# Reading an antibody interface with a DUF4936 family protein

The surface this antibody Fv covers on its target, a DUF4936 family protein from Aquabacterium, combines helices and loops. A helix face rich in alanine and leucine lies beside a methionine and a phenylalanine, while nearby loops offer prolines, exposed backbone and an arginine.

Target sequence: MRSLYVYYKVEPAQADALREAVYRWHQGLRNDMPGLVAALHQRADTAVPGPLTWMETYHFNGHPSAQAWAAFEQLLEAQAAGLPPGILGPRHVERFDRLHAARNHD

Starting design: VH: QVQLVQSGAEVKKPGASVKVSCKASGYTGKFYLIEWVRQAPRQGLEWMGEIDHLIGDARLNQKFKDRVTMTRDTSTSTVYMELSSLRSEDTAVYYCARQDIFSTMEYWGQGTLVTVSS VL: DIVMTQTPLSLSVTPGQPASISCRSSQSLDDSDGVSYLYWYLHKPGQPPQLLIYEGSNRASGVPDRFSGSGSGTDFTLKISRVEAEDVGVYYCMQAYSLRITFGGGTKVEIK

Folding the sequences together gives this model.
Amino acid sequence: MRSLYVYYKVEPAQADALREAVYRWHQGLRNDMPGLVAALHQRADTAVPGPLTWMETYHFNGHPSAQAWAAFEQLLEAQAAGLPPGILGPRHVERFDRLHAARNHD
Amino acid sequence: QVQLVQSGAEVKKPGASVKVSCKASGYTGKFYLIEWVRQAPRQGLEWMGEIDHLIGDARLNQKFKDRVTMTRDTSTSTVYMELSSLRSEDTAVYYCARQDIFSTMEYWGQGTLVTVSS
Amino acid sequence: DIVMTQTPLSLSVTPGQPASISCRSSQSLDDSDGVSYLYWYLHKPGQPPQLLIYEGSNRASGVPDRFSGSGSGTDFTLKISRVEAEDVGVYYCMQAYSLRITFGGGTKVEIK
């Protein structure tokens, strides 16, 4: 299973509006792509004062082809350009393939 | 139901160009790729490239990248593949096929015969 | 490019008899979860290609259960348990593991 991680710094004064925009954006993506799992996280233990660090996470309940993954990443980049202000610097993208998963049934 | 309908057969001379259309209809999501595949007489299937219907970006087989242009018109749900500098070896049936997150080339157009003759 | 090699090049089969087609790839088509990005198509004369098997072993919707796919890694097999007249055509394996889609050379199936 591949997962995509997108992280960046966020200006605290713009965080609430940006969070709502990302929420609506993720709802639209899930509606267009059933099986997409998308979430937004904030780094815990952020020193204050200072920018926030957010991370978007993406995976599919299924096995997208290499072509489908490449197209999805391009879609994310294109649509992220329409987000309201608040992102400081670049959006960093990391790709991970799951090696194994621990069971939660203990 | 997804349907892909292609433009009609073409007869061209060497050195000319051909532009084949592929129109999607039916119950379609917004996110999909259109793959282009051709088959020359007595030959196998050959992938030519793909276009993202939504954002219009294309990925081309290196063999064709200097001669193929792919474009789309979102208002009509139509994509186009244009092959230039035609040679007799380009005589083939050209197919479009849909790929999305959960379906890899399940739906195909009817094919477009392009004949290149001197 | 990932090279896809099919054997045999052709089969002539008595109706009702089994058929088996092999596809070998130049590198593994499996992801880290063991899913194979290997697909089987049937191309009948006068029709577009039809998807038979996706992800190595799953039958596409509407495909009869006499078709089965198996294999993993670099070695894949398509089996037809009882060949019927409607099964005549050229069978292709295809990989979508890499960004560049490639097909096998095809296997022609005919009825004796």

Binder residues carry VH or VL, and residues without a chain label belong to the target. Numbering is sequential along each chain rather than by an antibody scheme. All structures and binding effects here are computed predictions, not experimental findings. Each design is compared with the baseline, the best sequence up to that point.

## VL S32D

How does VL S32D fare against the target, compared with the starting design?

Prediction: It fares worse.

In CDR-L1, VL S32 hydrogen-bonds to the backbone of target R98. Aspartate cannot donate a hydrogen bond as serine can, which may matter, but the variant has no reliable structure to confirm this. Serine stays.

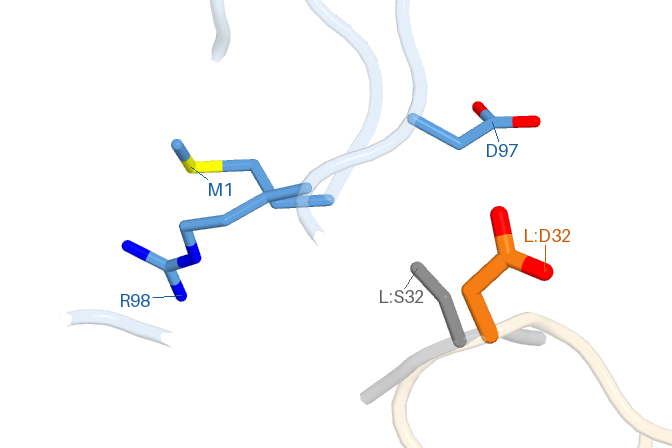
VL S32D beside target M1, D97 and R98, with the old side chain gray, the new one orange and target residues blue. Each close-up shows one of several predicted models, with close polar atoms joined by dashes; the text follows the consensus of the predictions, so the two can differ.

## VH R59L

Is it true that VH R59L would impair recognition of the target?

Prediction: True, recognition is expected to suffer.

VH R59 in CDR-H2 only grazes target A70 and Q74, and the leucine variant cannot be placed with confidence. Such marginal contacts do not explain the loss. The baseline stands.

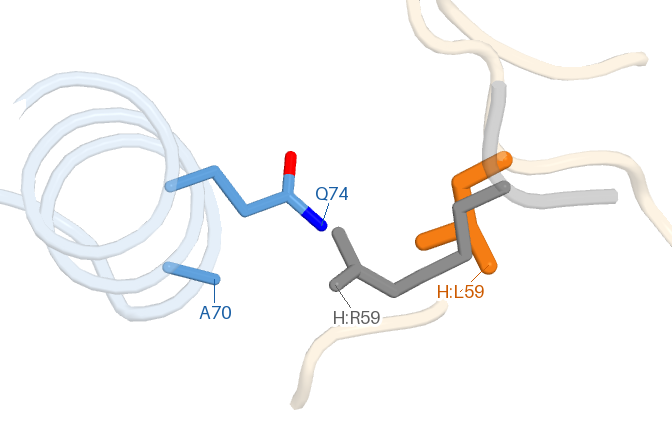
VH R59L near target A70 and Q74.

## VH F31K + VH F102L

What does VH F31K + VH F102L do to affinity?

Prediction: It lowers the modelled affinity.

VH F31 in CDR-H1 rests against target M33, A71, F72 and L75, while VH F102 in CDR-H3 covers P34 and G35. A charged lysine seems poorly suited to the first, nonpolar patch, but the new arrangement is uncertain and the two effects cannot be separated. The pair is dropped.

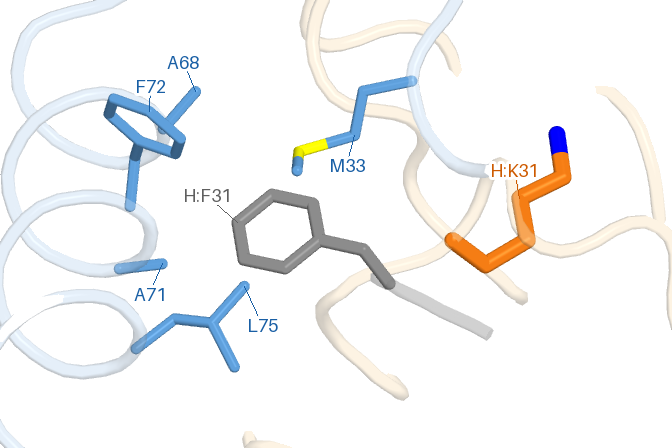
VH F31K among target M33, A71, F72 and L75.

## VH I101F + VH F102W

Does VH I101F + VH F102W damage binding?

Prediction: It does; computed binding suffers.

In CDR-H3, VH I101 meets target M33 and F60, and VH F102 meets P34 and G35. Both replacements remain hydrophobic but grow, so crowding is a possible cause, although no dependable complex emerges. Neither is kept.

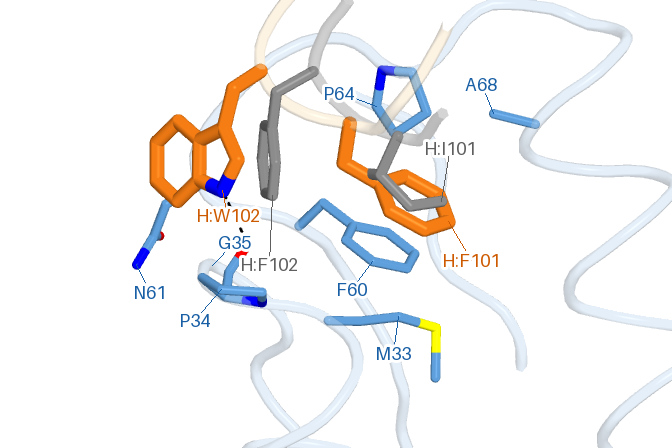
VH I101F + VH F102W beside target M33, P34, G35 and F60.

## VL V35Y + VL R100Q

How does VL V35Y + VL R100Q compare with the baseline?

Prediction: It fares about equally.

VL Y35 in CDR-L1 leans on target H63 as valine does, and VL position 100 in CDR-L3 only brushes Q67 with either side chain. Elsewhere, VH F102 trades P34 and G35 for F60. The larger tyrosine finds no new partner, and the baseline stays.

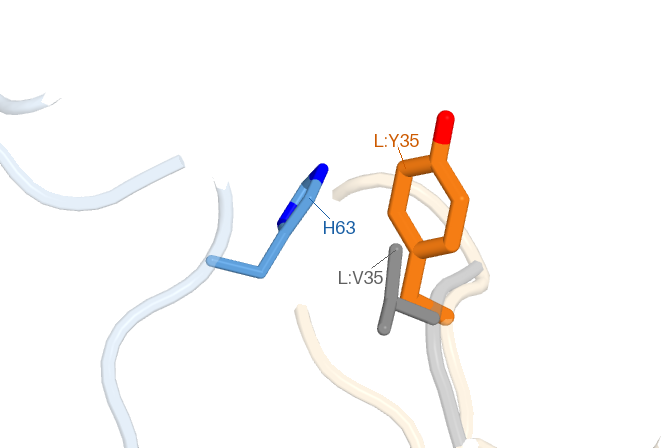
VL V35Y next to target H63.

## VH L54V

Would VH L54V impair recognition?

Prediction: No, modelled recognition stays about steady.

Shortening this CDR-H2 side chain leaves it scarcely reaching target L75. Meanwhile, VH F102 gains F60 and P64 and gives up P34, which may offset the lost packing. Leucine is retained.

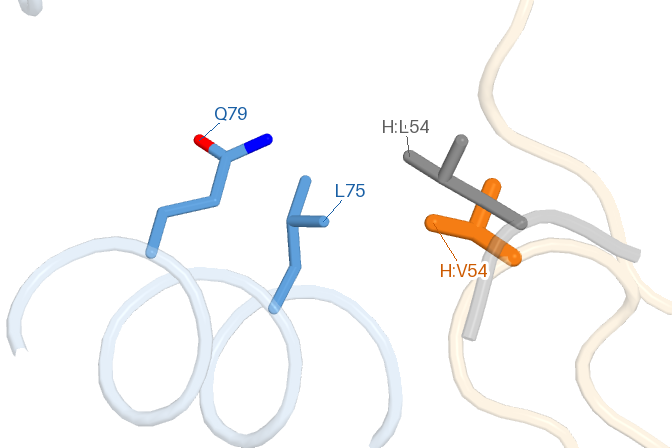
VH L54V near target L75 and Q79.

## VH K30R + VL S32T

What happens to affinity with VH K30R + VL S32T?

Prediction: The computed affinity rises.

VH R30 in CDR-H1 keeps lysine's packing against target D32 and adds a hydrogen bond between their backbones. VL T32 preserves the bond to the R98 backbone and also touches D97 and L99, plausibly because threonine keeps a hydroxyl while adding a methyl group. Either mutation could be responsible, and both enter the baseline.

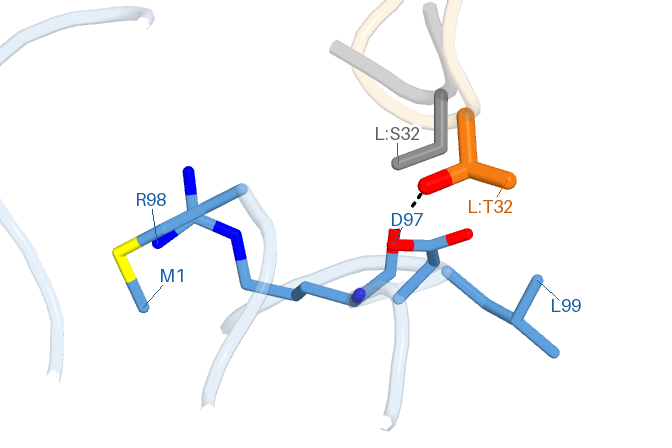
VL S32T beside target D97, R98 and L99.

## VH L54V with VH R30 and VL T32 in place

Does VH L54V damage binding in this background?

Prediction: It does; binding is expected to weaken.

Valine again retreats from target L75. This time VH F31 also loses F72, although VH F102 gains H63 and P64. The cost of a shorter side chain apparently depends on how the rest of the interface settles. Leucine stays.

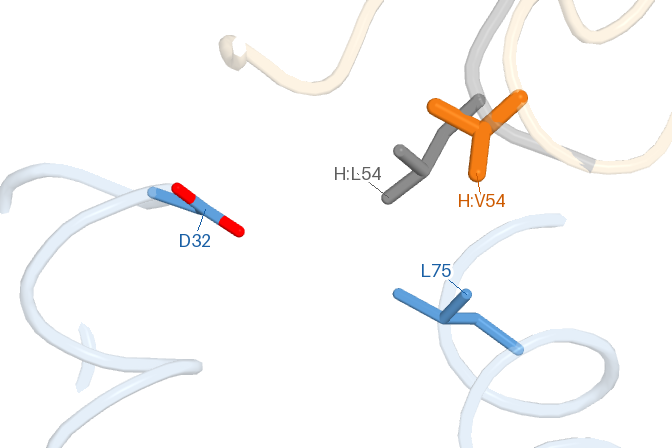
VH L54V with target D32 and L75.

## VH I101E + VL Y37N

How does VH I101E + VL Y37N fare relative to the baseline?

Prediction: It fares worse.

VH I101 now rests on target F60 and P64. Glutamate touches M33, G35 and F60 and hydrogen-bonds to the G35 backbone, but brings charge into largely nonpolar surroundings. In CDR-L1, VL N37 loses tyrosine's hold on H63 and S65. Either change could be costly, and both are discarded.

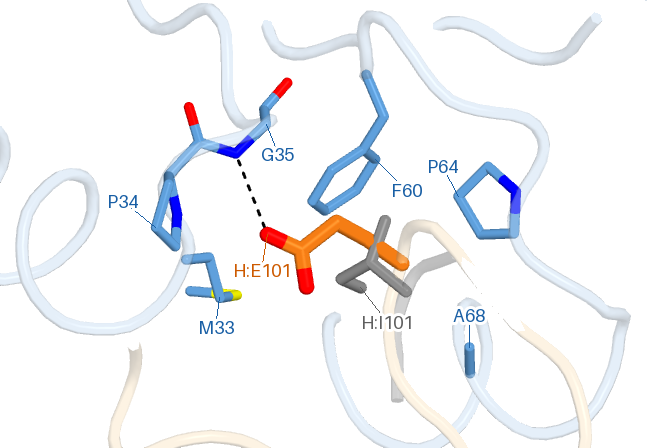
VH I101E among target M33, G35, F60 and P64.

## VH D52L

Is it true that VH D52L would impair recognition?

Prediction: Not true; recognition is expected to improve.

Aspartate at this CDR-H2 position hardly reaches target A71, whereas leucine settles against it. A nonpolar side chain probably suits this helix face better than a carboxylate, which prefers water. VH R30 also gains a salt bridge with D32. VH L52 is carried forward.

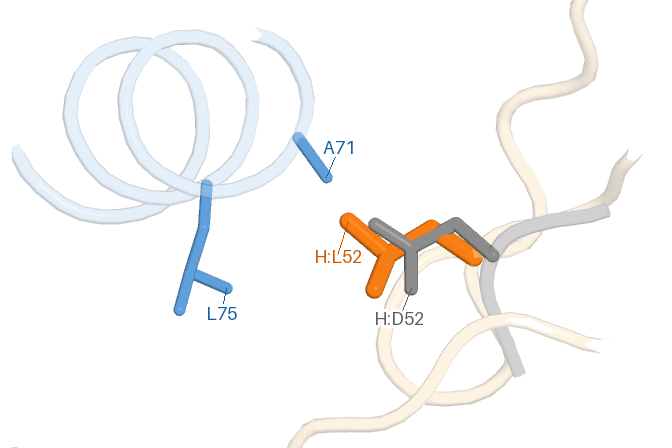
VH D52L beside target A71 and L75.

## VH G29Y + VH Q99R

What does VH G29Y + VH Q99R do to affinity?

Prediction: It lowers the expected affinity.

In CDR-H1, VH Y29 spreads over target D32, M33 and P34, where glycine only skims D32. In CDR-H3, VH R99 keeps glutamine's hydrogen bond to S65. VH I101 and VH F102 gain loop contacts, while VH L33 loses Q67. Arginine's bulk or charge may be a burden, but the contacts give no clear explanation. The pair is set aside.

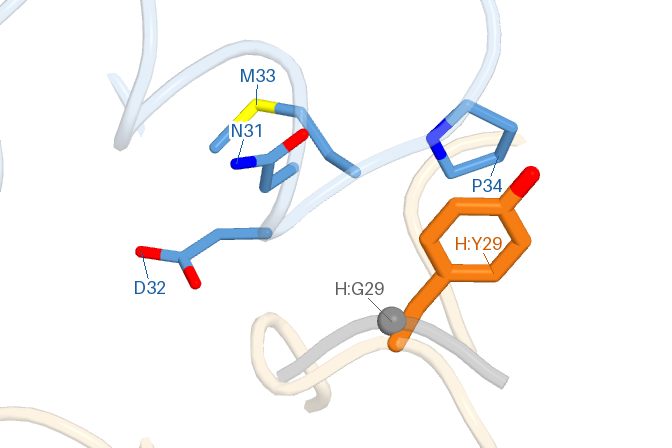
VH G29Y near target D32, M33 and P34.

## VH E50K + VL E55M

Does VH E50K + VL E55M harm binding?

Prediction: It does; modelled binding suffers greatly.

VH E50 in CDR-H2 lies against target Q67, and VL E55 in CDR-L2 sits at the edge of H63. Reversing one negative charge and removing another may upset this polar region, though the variant yields no trustworthy structure to inspect. Both glutamates stay.

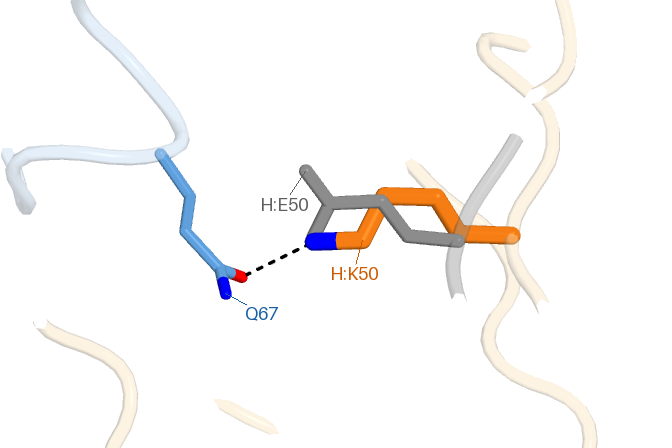
VH E50K next to target Q67.

## VH F31H

How does VH F31H measure up to the baseline?

Prediction: It fares far worse.

Histidine still touches target M33, A71 and L75 but loses F72, and VH R30 stops packing against D32. A smaller, more polar ring probably fills this hydrophobic patch poorly. Because the mutation comes alone, it points directly to the importance of VH F31, which is retained.

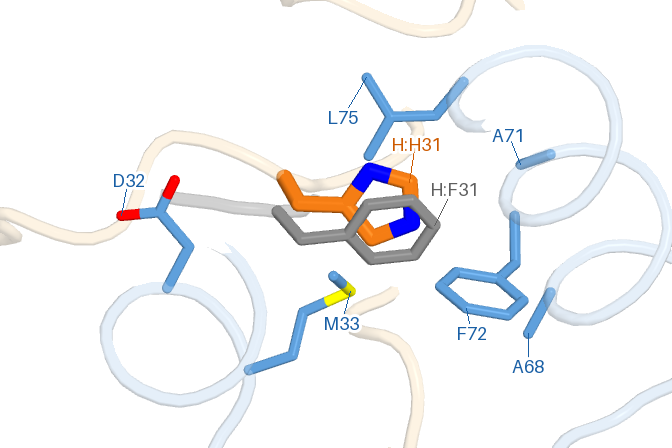
VH F31H among target M33, A71, F72 and L75.

## VH I101V

Would VH I101V impair recognition?

Prediction: No, computed recognition holds roughly steady.

Valine reaches the same target residues as isoleucine: M33, F60 and P64. Both are branched and nonpolar, so the extra carbon appears dispensable here. The baseline keeps isoleucine.

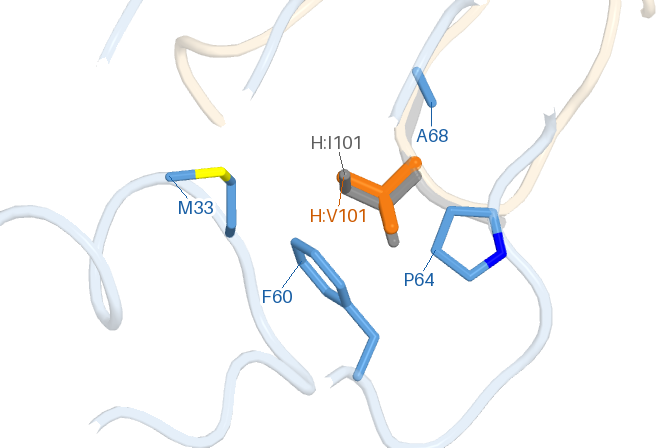
VH I101V beside target M33, F60 and P64.

## VH D57V + VH Q99K

How does VH D57V + VH Q99K affect affinity?

Prediction: It leaves the modelled affinity about unchanged.

VH position 57 in CDR-H2 only grazes target Q74 with either side chain. Lysine at VH position 99 moves the hydrogen bond from S65 to Q67, and VH F102 picks up P64. This may be an even exchange, or the mutations may offset each other. The baseline stands.

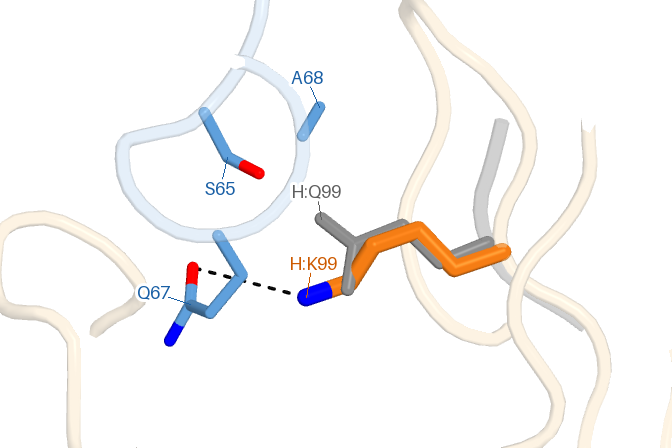
VH Q99K near target S65, Q67 and A68.

## VH G29Y + VH F102L

Does VH G29Y + VH F102L damage binding?

Prediction: It doesn't; computed binding improves greatly.

VH Y29 again covers target D32, M33 and P34, a surface glycine leaves mostly open. VH L102 keeps phenylalanine's contacts with P34 and G62 but exchanges G35 and N61 for the more hydrophobic F60 and P64. VH F31 also gains D32, and VH I101 gains P34 and A68.

Broader nonpolar packing plausibly explains the gain. Each mutation also appears above in a losing pair, which suggests that partners or background matter, but neither is tested alone. Both join the baseline.

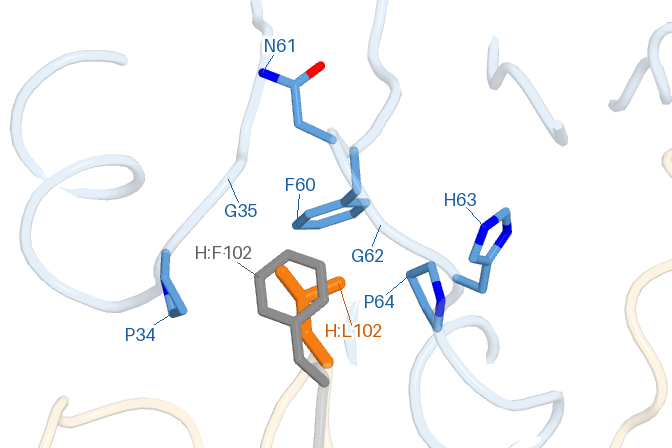
VH F102L among target P34, F60, G62 and P64.

## VH D57V + VL D33E

How does VH D57V + VL D33E fare compared with the baseline?

Prediction: It fares better.

In CDR-L1, VL E33 keeps aspartate's hydrogen bond to the target M1 backbone and its salt bridge with R98, while its packing shifts from M1 to R98. VH V57 still only brushes Q74. Elsewhere, VL E55 gains a hydrogen bond to H63 and VH F31 loses its packing against D32. Glutamate's longer reach may suit R98, but the credit belongs to the pair, and both are kept.

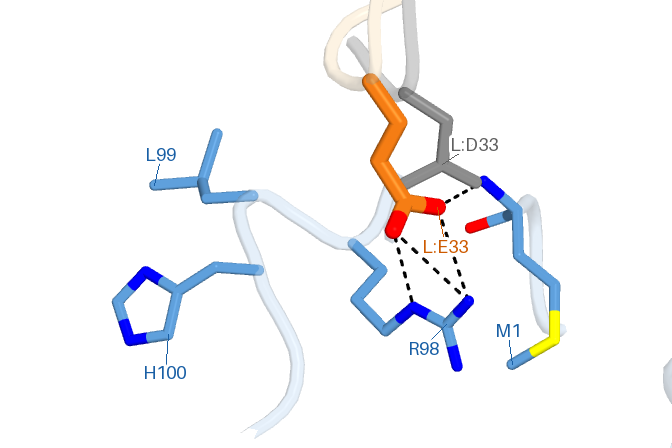
VL D33E beside target M1 and R98.

## The final design

The best design overall carries VH G29Y + VH K30R + VH D52L + VH D57V + VH F102L + VL S32T + VL D33E. It is predicted to bind far better than the start, with a confidently modelled interface.

Final sequence: VH: QVQLVQSGAEVKKPGASVKVSCKASGYTYRFYLIEWVRQAPRQGLEWMGEILHLIGVARLNQKFKDRVTMTRDTSTSTVYMELSSLRSEDTAVYYCARQDILSTMEYWGQGTLVTVSS VL: DIVMTQTPLSLSVTPGQPASISCRSSQSLDDTEGVSYLYWYLHKPGQPPQLLIYEGSNRASGVPDRFSGSGSGTDFTLKISRVEAEDVGVYYCMQAYSLRITFGGGTKVEIK

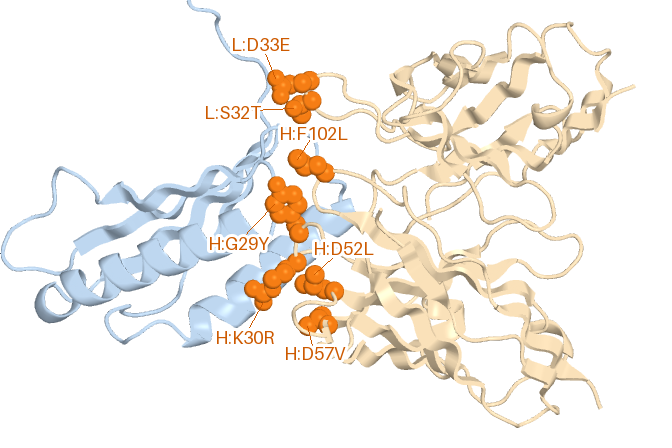
The whole final complex, with the target pale blue, the binder pale orange and side chains that differ from the start as orange spheres.

## What this target wants from a binder

The predictions favor a hydrophobic center, with phenylalanine at VH 31 against target M33, A71, F72 and L75, and leucines at VH 52 and VH 54 along the helix face. Over P34, F60 and P64, they favor medium-sized aliphatic side chains: isoleucine at VH 101, where valine is tolerated, and leucine at VH 102, paired with tyrosine at VH 29.

Around that center, the favored design matches polar partners. VH R30 pairs with D32, VL T32 and VL E33 engage R98, VH Q99 bonds to S65, and VL Y37 and VL E55 meet H63. VH E50 and the CDR-L3 backbone hold Q67.

The predictions disfavor histidine at VH 31, aspartate at VL 32, leucine at VH 59 and, depending on background, valine at VH 54. Paired mutations also suggest avoiding larger rings at VH 101 and VH 102, charge at VH 31 or VH 101, arginine at VH 99, and the loss of VL Y37 or the glutamates at VH 50 and VL 55, although their individual costs remain unresolved.